The starting design is an 89-residue helical minibinder that rests its first and fourth helices against a fumarylacetoacetate hydrolase from Frankiaceae. Nothing was measured: all structures and all effects on binding are computed predictions.

Target sequence: MLLGRALMGDTSCFGEVVDDRFHLLSGGMLEGYRRVGRSLPLADLVLGAPLTGVRLIAVMGGFLEPGTSRPPGIQPMWVPKACGFVGGDRAQIRVPAALTGAVQMEAELAVVVGRPLRGASPAEAAEAIFGWTVFNDVTAAEYVAPGLWATAKSIDGFASWGPWIRRDLTERRVLEGLAITGTLNGSKVQAGNTRYFRFAPSEILSHISHRISLFPGDVVTLGTPPPAVDAAAGDHMVCEVEEVGVLTNQLLAAGSEE

Starting binder sequence: SKLYQELSRLNKKLQFGYLTDDDLKKFQEVVAEIRKQLADDPEYKAFLKENPEAATDGETKEEQKKILMANAVFMLAKRSREVSRARRQ

The predicted pose of the binder on its target:
């Protein structure tokens, strides 16, 4: 079950993607929905971020290095990703003129929260998972080295996610392993696998819920397989997660359009 | 590129609290090699003038990590700007 949001000029509509069709829904993805008996060819549509106005949280260091195991007693590191503009599939990402350093693409699996979580166990958090999505966690490299992670990630347009939320994957399937691929201008530049997650998604949600409440629609992006990859103006970025989807973005120069 | 990828990786491990003793040794080696490449660089000379402890090795592991991070911050920021300028041309 794939749930998406199709852009329709100034508005959008929710739909279920089945094969090459987008079946229109009434209601809300999180609150309850019904098919309205109408469908559109998927190829004719542009899919935005599946939800709007939701919080985004980014996890750092989410992958084990090859041949290593998780040391005991470490905890997930996470920051808010406070972007005023959030894109979906095919969104163009404009580099602010204020940035002087490299901009990095980061292909990630993200999890969408479906129920409120406060001080939750990992088991409770696993049951609260609404679904899974692809996330391009674009990062301003000039803030990474000094450890200013929230600043590095909280830039307008530096979050794109979608093209849909997949609801019928279990956490068990994710932990068995899904390939994550980053492609830049047709060349594969990131290759990883979710079997090498340092923390299970439910562990991450549980940990975060003991610090801040999580609410339906919150998106937690689970980290990128190293290395981070520099992108340049004009580059086409493709983020893919096996059995989840493919997300495409183009990086644009800071420019006169502003 | 290989040195700066290692520098970035090790600096992230330092920030995340995952830096092992072997990583610390590798971090020192990577910084020393980049220092050789930047020996005549006017920006690096200015950085060391403003931050004289960054030219030292440090006595404790905590001091060593601070010195390595200070150098990594400068080196990665300079590299990031150079890469960004080259790609915009």
């Amino acid at each position: 079950m794939l749930l998406g949001r199709a852009l329709m000029g100034d508005t959008s509509c929710f739909g279920e993607v089945v094969d090459d069709r987008f079946h229109l829904l009434s209601g809300g993805m999180l609150e309850g929905y019904r098919r309205v008996g109408r469908s559109l060819p998927l190829a004719d549509l542009v899919l935005g971020a599946p939800l709007t106005g939701v919080r985004l949280i980014a996890v750092m260091g989410g992958f084990l290095e090859p041949g290593t195991s998780r040391p005991p007693g470490i905890q997930p590191m996470w920051v808010p990703k406070a972007c005023g503009f959030v894109g979906g599939d095919r969104a163009q990402i404009r580099v602010p003129a204020a940035l002087t350093g490299a901009v990095q693409m980061e292909a990630e699996l993200a999890v969408v929260v479906g129920r409120p979580l406060r001080g939750a166990s990992p088991a409770e958090a696993a049951e609260a998972i609404f679904g899974w999505t692809v996330f391009n966690d674009v990062t301003a490299a000039e803030y990474v080295a000094p450890g200013l992670w929230a600043t590095a990630k909280s830039i307008d347009g530096f979050a794109s996610w979608g093209p849909w939320i997949r609801r019928d994957l279990t956490e068990r399937r994710v932990l068995e392993g899904l390939a994550i691929t980053g492609t830049l201008n047709g060349s594969k530049v990131q290759a990883g696998n979710t079997r090498y997650f340092r923390f299970a998604p439910s562990e991450i949600l549980s940990h975060i819920s003991h610090r801040i409440s999580l609410f339906p629609g919150d998106v937690v992006t689970l980290g990128t397989p190293p290395p981070a990859v520099d992108a340049a103006a004009g580059d086409h970025m493709v983020c893919e997660v096996e059995e989840v989807g493919v997300l495409t973005n183009q990086l644009l120069a800071a420019g006169s359009e502003e | 590129s290989k040195l700066y990828q290692e520098l970035s990786r090790l600096n992230k491990k330092l920030q995340f609290g995952y830096l092992t003793d072997d990583d610390l040794k590798k971090f020192q080696e990577v910084v020393a090699e980049i220092r050789k490449q930047l020996a005549d660089d006017p920006e690096y000379k200015a950085f060391l003038k403003e931050n004289p402890e960054a030219a030292t090795d440090g006595e404790t592991k905590e001091e060593q990590k601070k010195i390595l991070m200070a150098n990594a911050v400068f080196m990665l920021a300079k590299r990031s700007r150079e890469v960004s300028r080259a790609r915009r041309q």

On binder helix 1, F16 lies among target M60, G61, M77 and W149, while N11 and Q15 hydrogen-bond to the target backbone around A145. Binder R9 and K13 form salt bridges with target E65, and Y18, in the following loop, meets target I74 and R198. Along helix 4, binder M69, V73 and L76 cover target A145 and P146, and binder S80, S84 and R87 reach the target loops around G101 and A232. Each variant is built on the best design so far, called the parent, and compared with it.

In the S84A variant, predicted recognition of the target is about equal to that of the parent. Serine and alanine both rest against target G101 from helix 4, which suggests that the hydroxyl adds little here. The substitution is not kept.

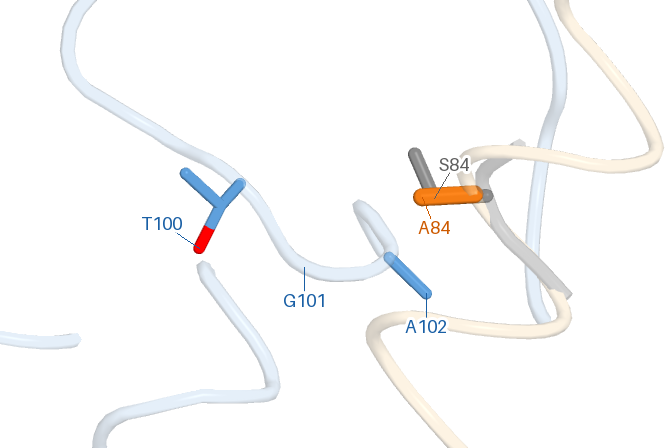
S84A beside target T100, G101 and A102, with the old side chain in gray, the new one in orange and target residues in blue. Each close-up shows one of several predicted models, with close polar atoms joined by dashes; a bond that most other predictions lack is treated as absent in the text.

If Q15E is engineered into the binder, the target is expected to find it a looser partner. Binder Q15 hydrogen-bonds to target W149 and to the backbone of V144 and A145, whereas the glutamate variant cannot be placed reliably. Glutamate has a similar shape but cannot donate hydrogen bonds to backbone carbonyls, a likely cause of the loss. Glutamine stays.

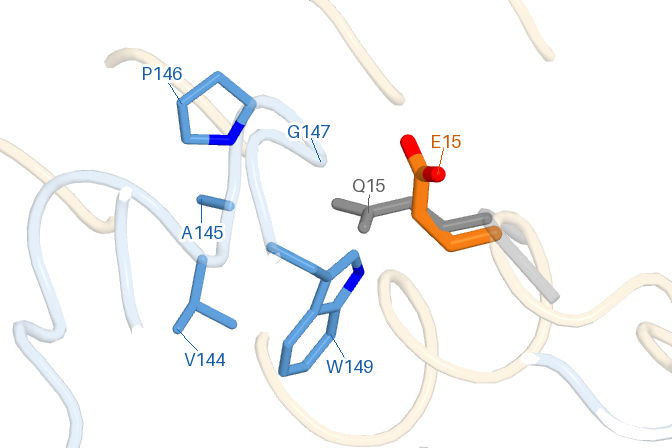
Q15E with target V144, A145 and W149.

The computed outcome of Q15R/L76V/S80E for engagement of the target is a large loss. In the parent, alongside the Q15 hydrogen bonds, binder L76 covers target A145 and binder S80 bonds to the backbone of target A102. The variant has no dependable binding mode and is dropped. Larger, charged residues may fit these backbone sites poorly, and valine has less reach than leucine, but the effects cannot be separated.

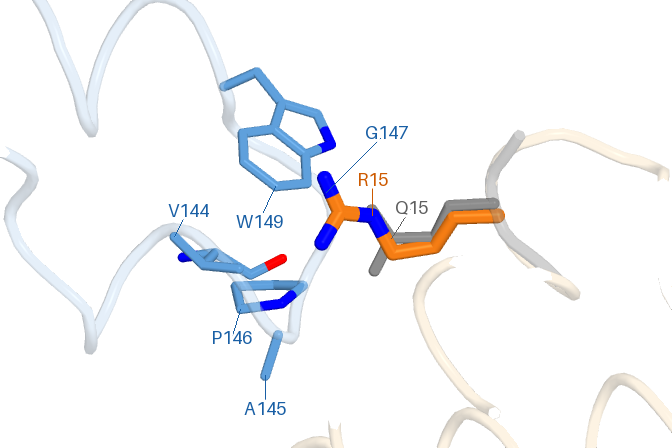
Q15R near target V144, A145 and W149, with the variant overlaid on the parent's pose.

R9H is expected to leave binding about as it is. On helix 1, the salt bridge to target E65 becomes a hydrogen bond and the histidine also meets target P226, while binder K13 loses its packing against E65. These changes may roughly cancel, and the parent keeps its arginine.

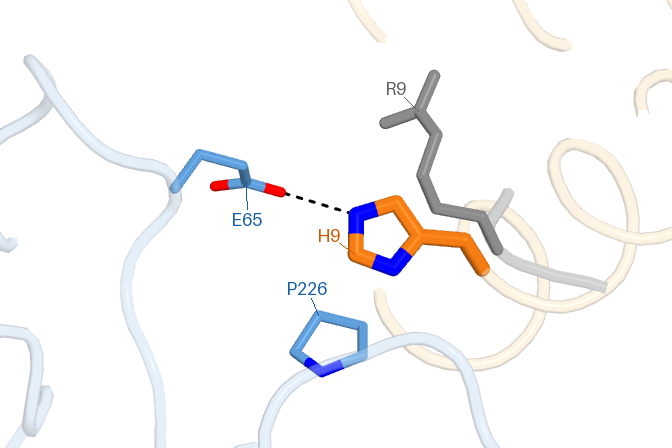
R9H with target E65 and P226.

Variant M69F is modelled as an improved binder. Both side chains lie against target P146 from helix 4, so the partner is unchanged. A flat aromatic face often stacks well on proline, and phenylalanine has less flexibility to lose than methionine, either of which could explain the gain. This variant becomes the parent.

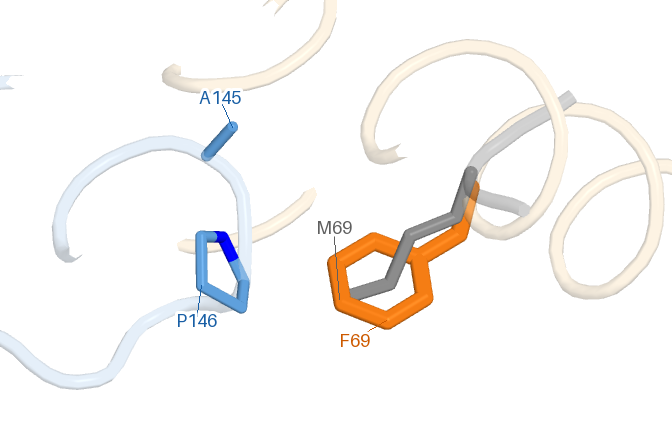
M69F next to target A145 and P146.

Introducing N11A/V83I/R87Y is predicted to lower binding sharply. In the parent, binder N11 bonds to the backbone of target A145, V83 grazes target D230, and R87 lies against target A232 while pairing with D235. The variant finds no convincing placement and is discarded. Alanine cannot make the side-chain hydrogen bond, nor tyrosine the salt bridge, though no single substitution can be blamed.

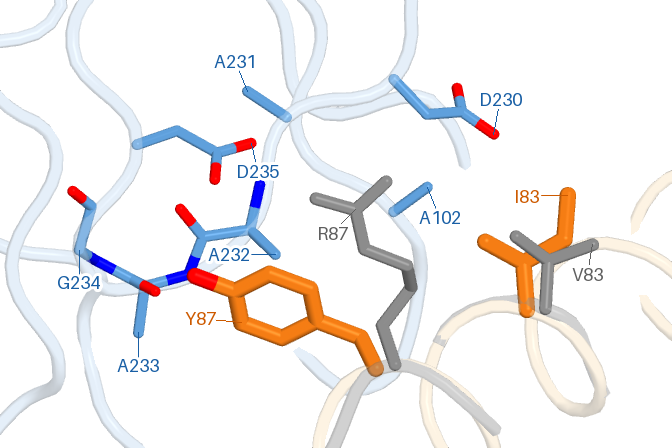
R87Y and V83I near target D230, A232 and D235, with the variant superimposed on the parent's pose.

In the N11Y/L76F variant, predicted recognition is far poorer than in the parent. Binder N11 and L76 converge on target A145 from different helices, one through a hydrogen bond and the other through nonpolar contact. Aromatic rings at both positions may overcrowd this spot, but the modelled complex is too uncertain to show it. Neither is retained.

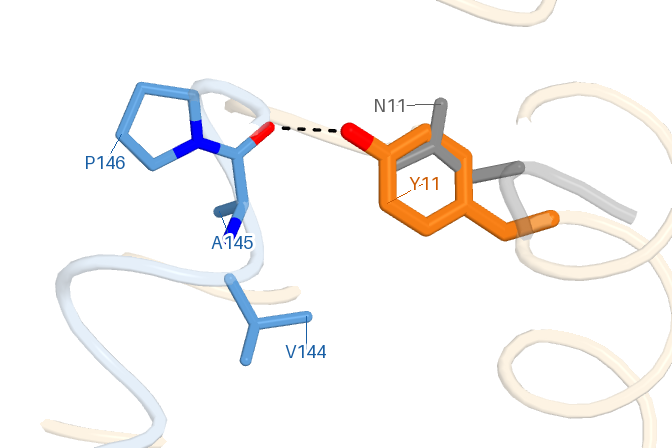
N11Y beside target V144, A145 and P146.

With Y18I built in, the target is expected to find the binder an essentially unchanged partner. Isoleucine in this binder loop keeps the contact with target I74 and gives up the one with R198, which therefore appears dispensable. The parent retains tyrosine.

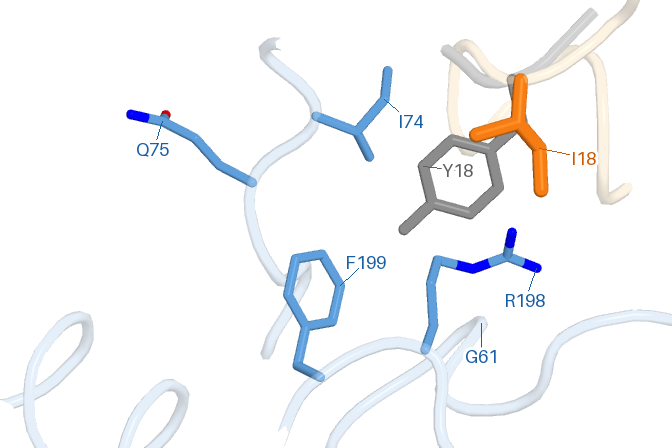
Y18I with target I74 and R198.

For K13Y/Y18S, the predicted outcome is a large loss of engagement. Tyrosine removes the charge that pairs binder K13 with target E65, and serine removes the ring that binder Y18 lays against target I74 and R198. No trustworthy pose emerges, and the variant is set aside. The lost charge, the lost nonpolar surface or both could be responsible.

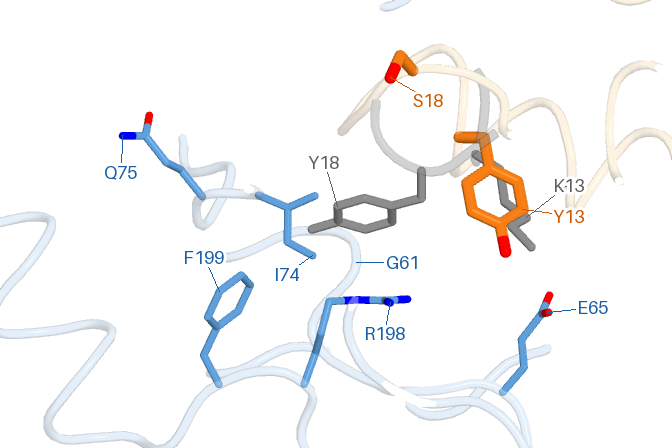
Y18S and K13Y near target E65, I74 and R198, with the variant placed on the parent's pose.

F16I/Y18I/S84R is expected to weaken binding greatly. Binder I16 still reaches target M60 and M77 but no longer G61 or W149, and binder I18 again holds only target I74. Binder R84 adds hydrogen bonds to the backbone of target L99 and G101, and binder Q15 settles against target W149, yet these do not compensate. Since Y18I alone is about neutral, suspicion falls on the missing ring at position 16, the bulk at 84, or the combination. The parent is unchanged.

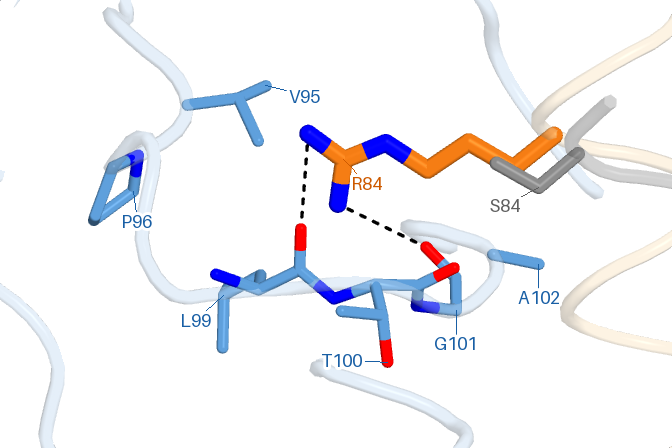
S84R among target L99, T100 and G101.

Variant S84A/R87H behaves in the prediction as an improved binder. Binder A84 stays against target G101. H87 gives up the salt bridge to target D235 but lies against target D230 and A232, bonds to the backbone of A231 and pairs its own backbone with that of A233. Binder S80 and V83 also gain contacts with target A102. The smaller side chains may let helix 4 seat more closely. S84A alone was about neutral in the starting design, which points to the histidine or the pair, and both are carried forward.

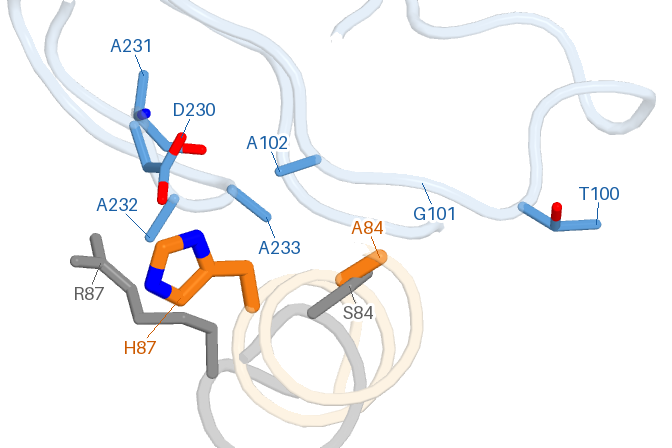
R87H and S84A with target G101, A102 and D230 through A233.

Introducing F69M/V73A/R81A lowers predicted binding. Binder F69 and V73 both cover target P146 in the parent, whereas M69 makes no lasting contact and A73 only skims target A145 and P146. Binder position 81 is marginal to the interface before and after. Uncovering the proline is the likeliest explanation, consistent with the earlier M69F result, and the variant is not kept.

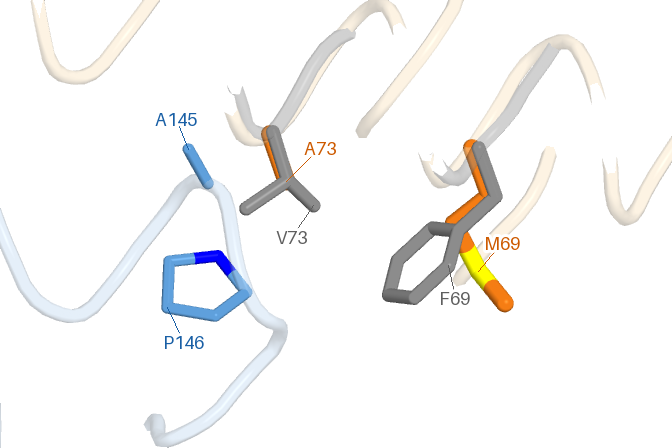
V73A and F69M beside target A145 and P146.

In the F69A/A84R variant, computed recognition is poorer than in the parent. Alanine at binder position 69 falls short of target P146, while arginine at 84 extends its contacts from target G101 to V95 and T100. The lost ring plausibly matters, although the arginine may carry a cost of its own, having also appeared in an earlier weakened variant. The parent stands.

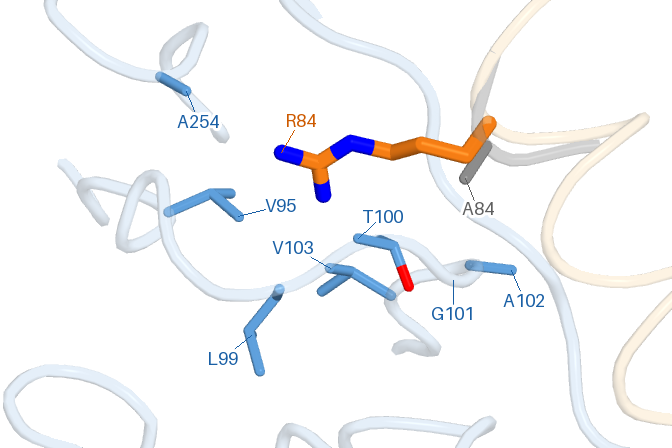
A84R with target V95, T100 and G101.

If E29A/A77I/H87R is engineered into the parent, the target is predicted to find it a tighter partner. Binder position 29, on helix 2, has no persistent target contact in either form, and I77 newly brushes target E142, A145 and P146. R87 regains the salt bridge to target D235 in place of the histidine's backbone bonds. Elsewhere, binder R81 gains a hydrogen bond and packing with target T100, and binder V83 leaves target A102. These contacts do not single out a cause, and all three substitutions pass into the new parent.

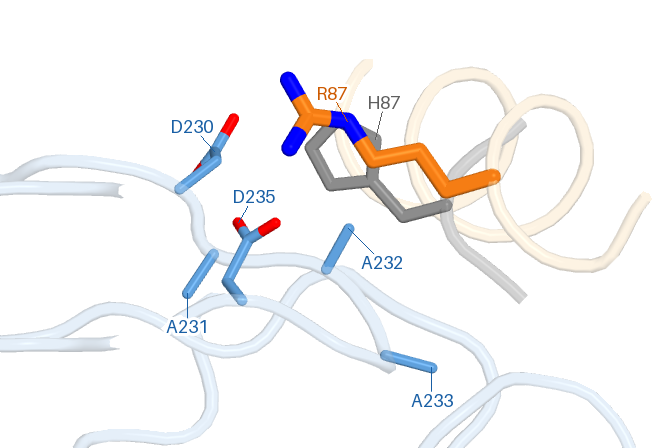
H87R with target D230, A232 and D235.

The modelled outcome of F69W/V73M is a large loss of engagement. Both new binder side chains still lie against target P146, and the tryptophan even adds a hydrogen bond to the backbone of target A145, so the contacts do not explain the result. Enlarging two neighbors on the same helix face may cause crowding. The variant is dropped.

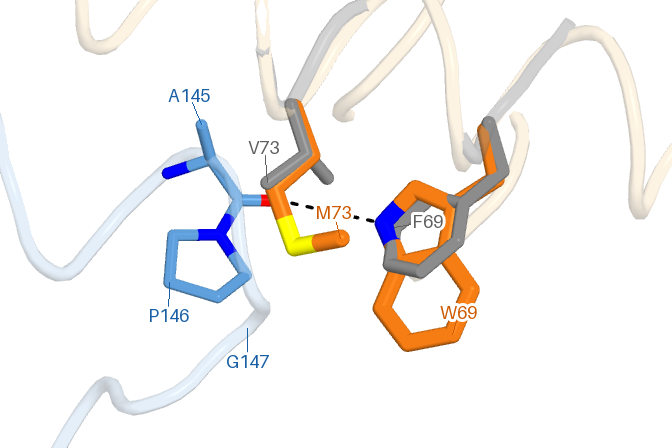
F69W and V73M next to target A145, P146 and G147.

F16Q is expected to weaken binding severely. Binder F16 occupies the largely nonpolar site formed by target M60, G61, M77 and W149, and with glutamine there the binder has no well-defined position. A polar amide is probably a poor replacement for a ring among methionines and tryptophan. Phenylalanine is retained.

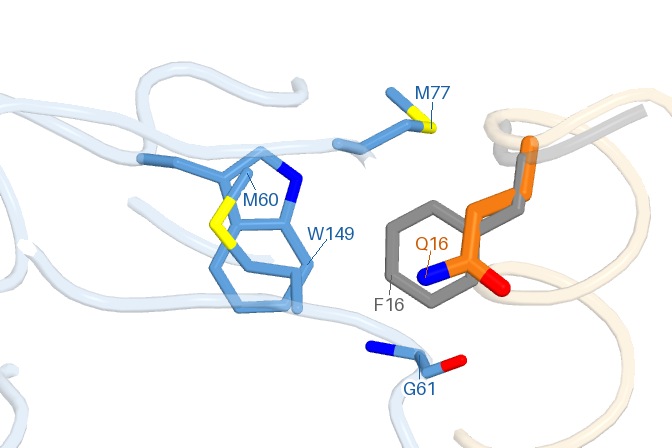
F16Q among target M60, G61, M77 and W149, with the variant overlaid on the parent's pose.

The best design overall is the parent produced by E29A/A77I/H87R. Because position 87 has returned to arginine, it differs from the start by E29A/M69F/A77I/S84A. It is predicted to bind far better than the starting design, and its interface is modelled with confidence.

Final binder sequence: SKLYQELSRLNKKLQFGYLTDDDLKKFQAVVAEIRKQLADDPEYKAFLKENPEAATDGETKEEQKKILFANAVFMLIKRSREVARARRQ

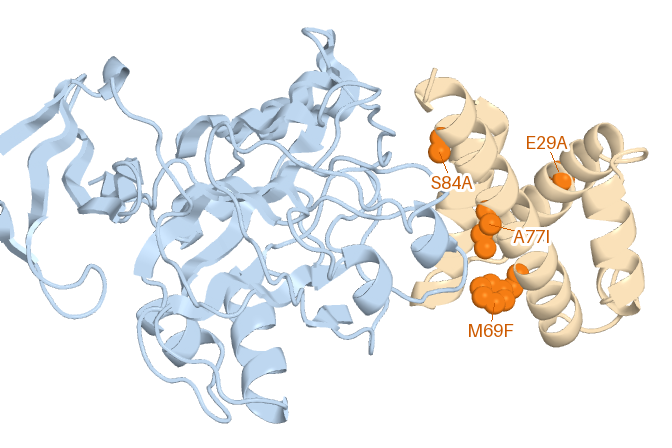
The final complex, with the target in pale blue, the binder in pale orange and side chains that differ from the start as orange spheres.

Against this target, the predictions favor phenylalanine at binder position 16, in the site around target M60, M77 and W149, and another at position 69, over target P146. They also favor a neutral glutamine at binder position 15, able to donate hydrogen bonds to the backbone of target V144 and A145. Single substitutions support each of these preferences. Combined variants suggest, less firmly, keeping binder N11 for its backbone hydrogen bond, a positive K13 opposite target E65, and aliphatic V73, L76 and I77 around target A145 and P146.

Other binder positions allow some choice: arginine or histidine at 9 and 87, tyrosine or isoleucine at 18, and a small alanine or serine at 84. The predictions disfavor a negative charge at 15 and a polar amide at 16. On the evidence of combined substitutions, they also argue against aromatic bulk at 11 and 76 together, and against either trimming or enlarging the phenylalanine and valine pair at 69 and 73. Extra hydrogen bonds are a poor guide on their own, since variants that gain them through binder W69 or R84 are still predicted to bind far more weakly.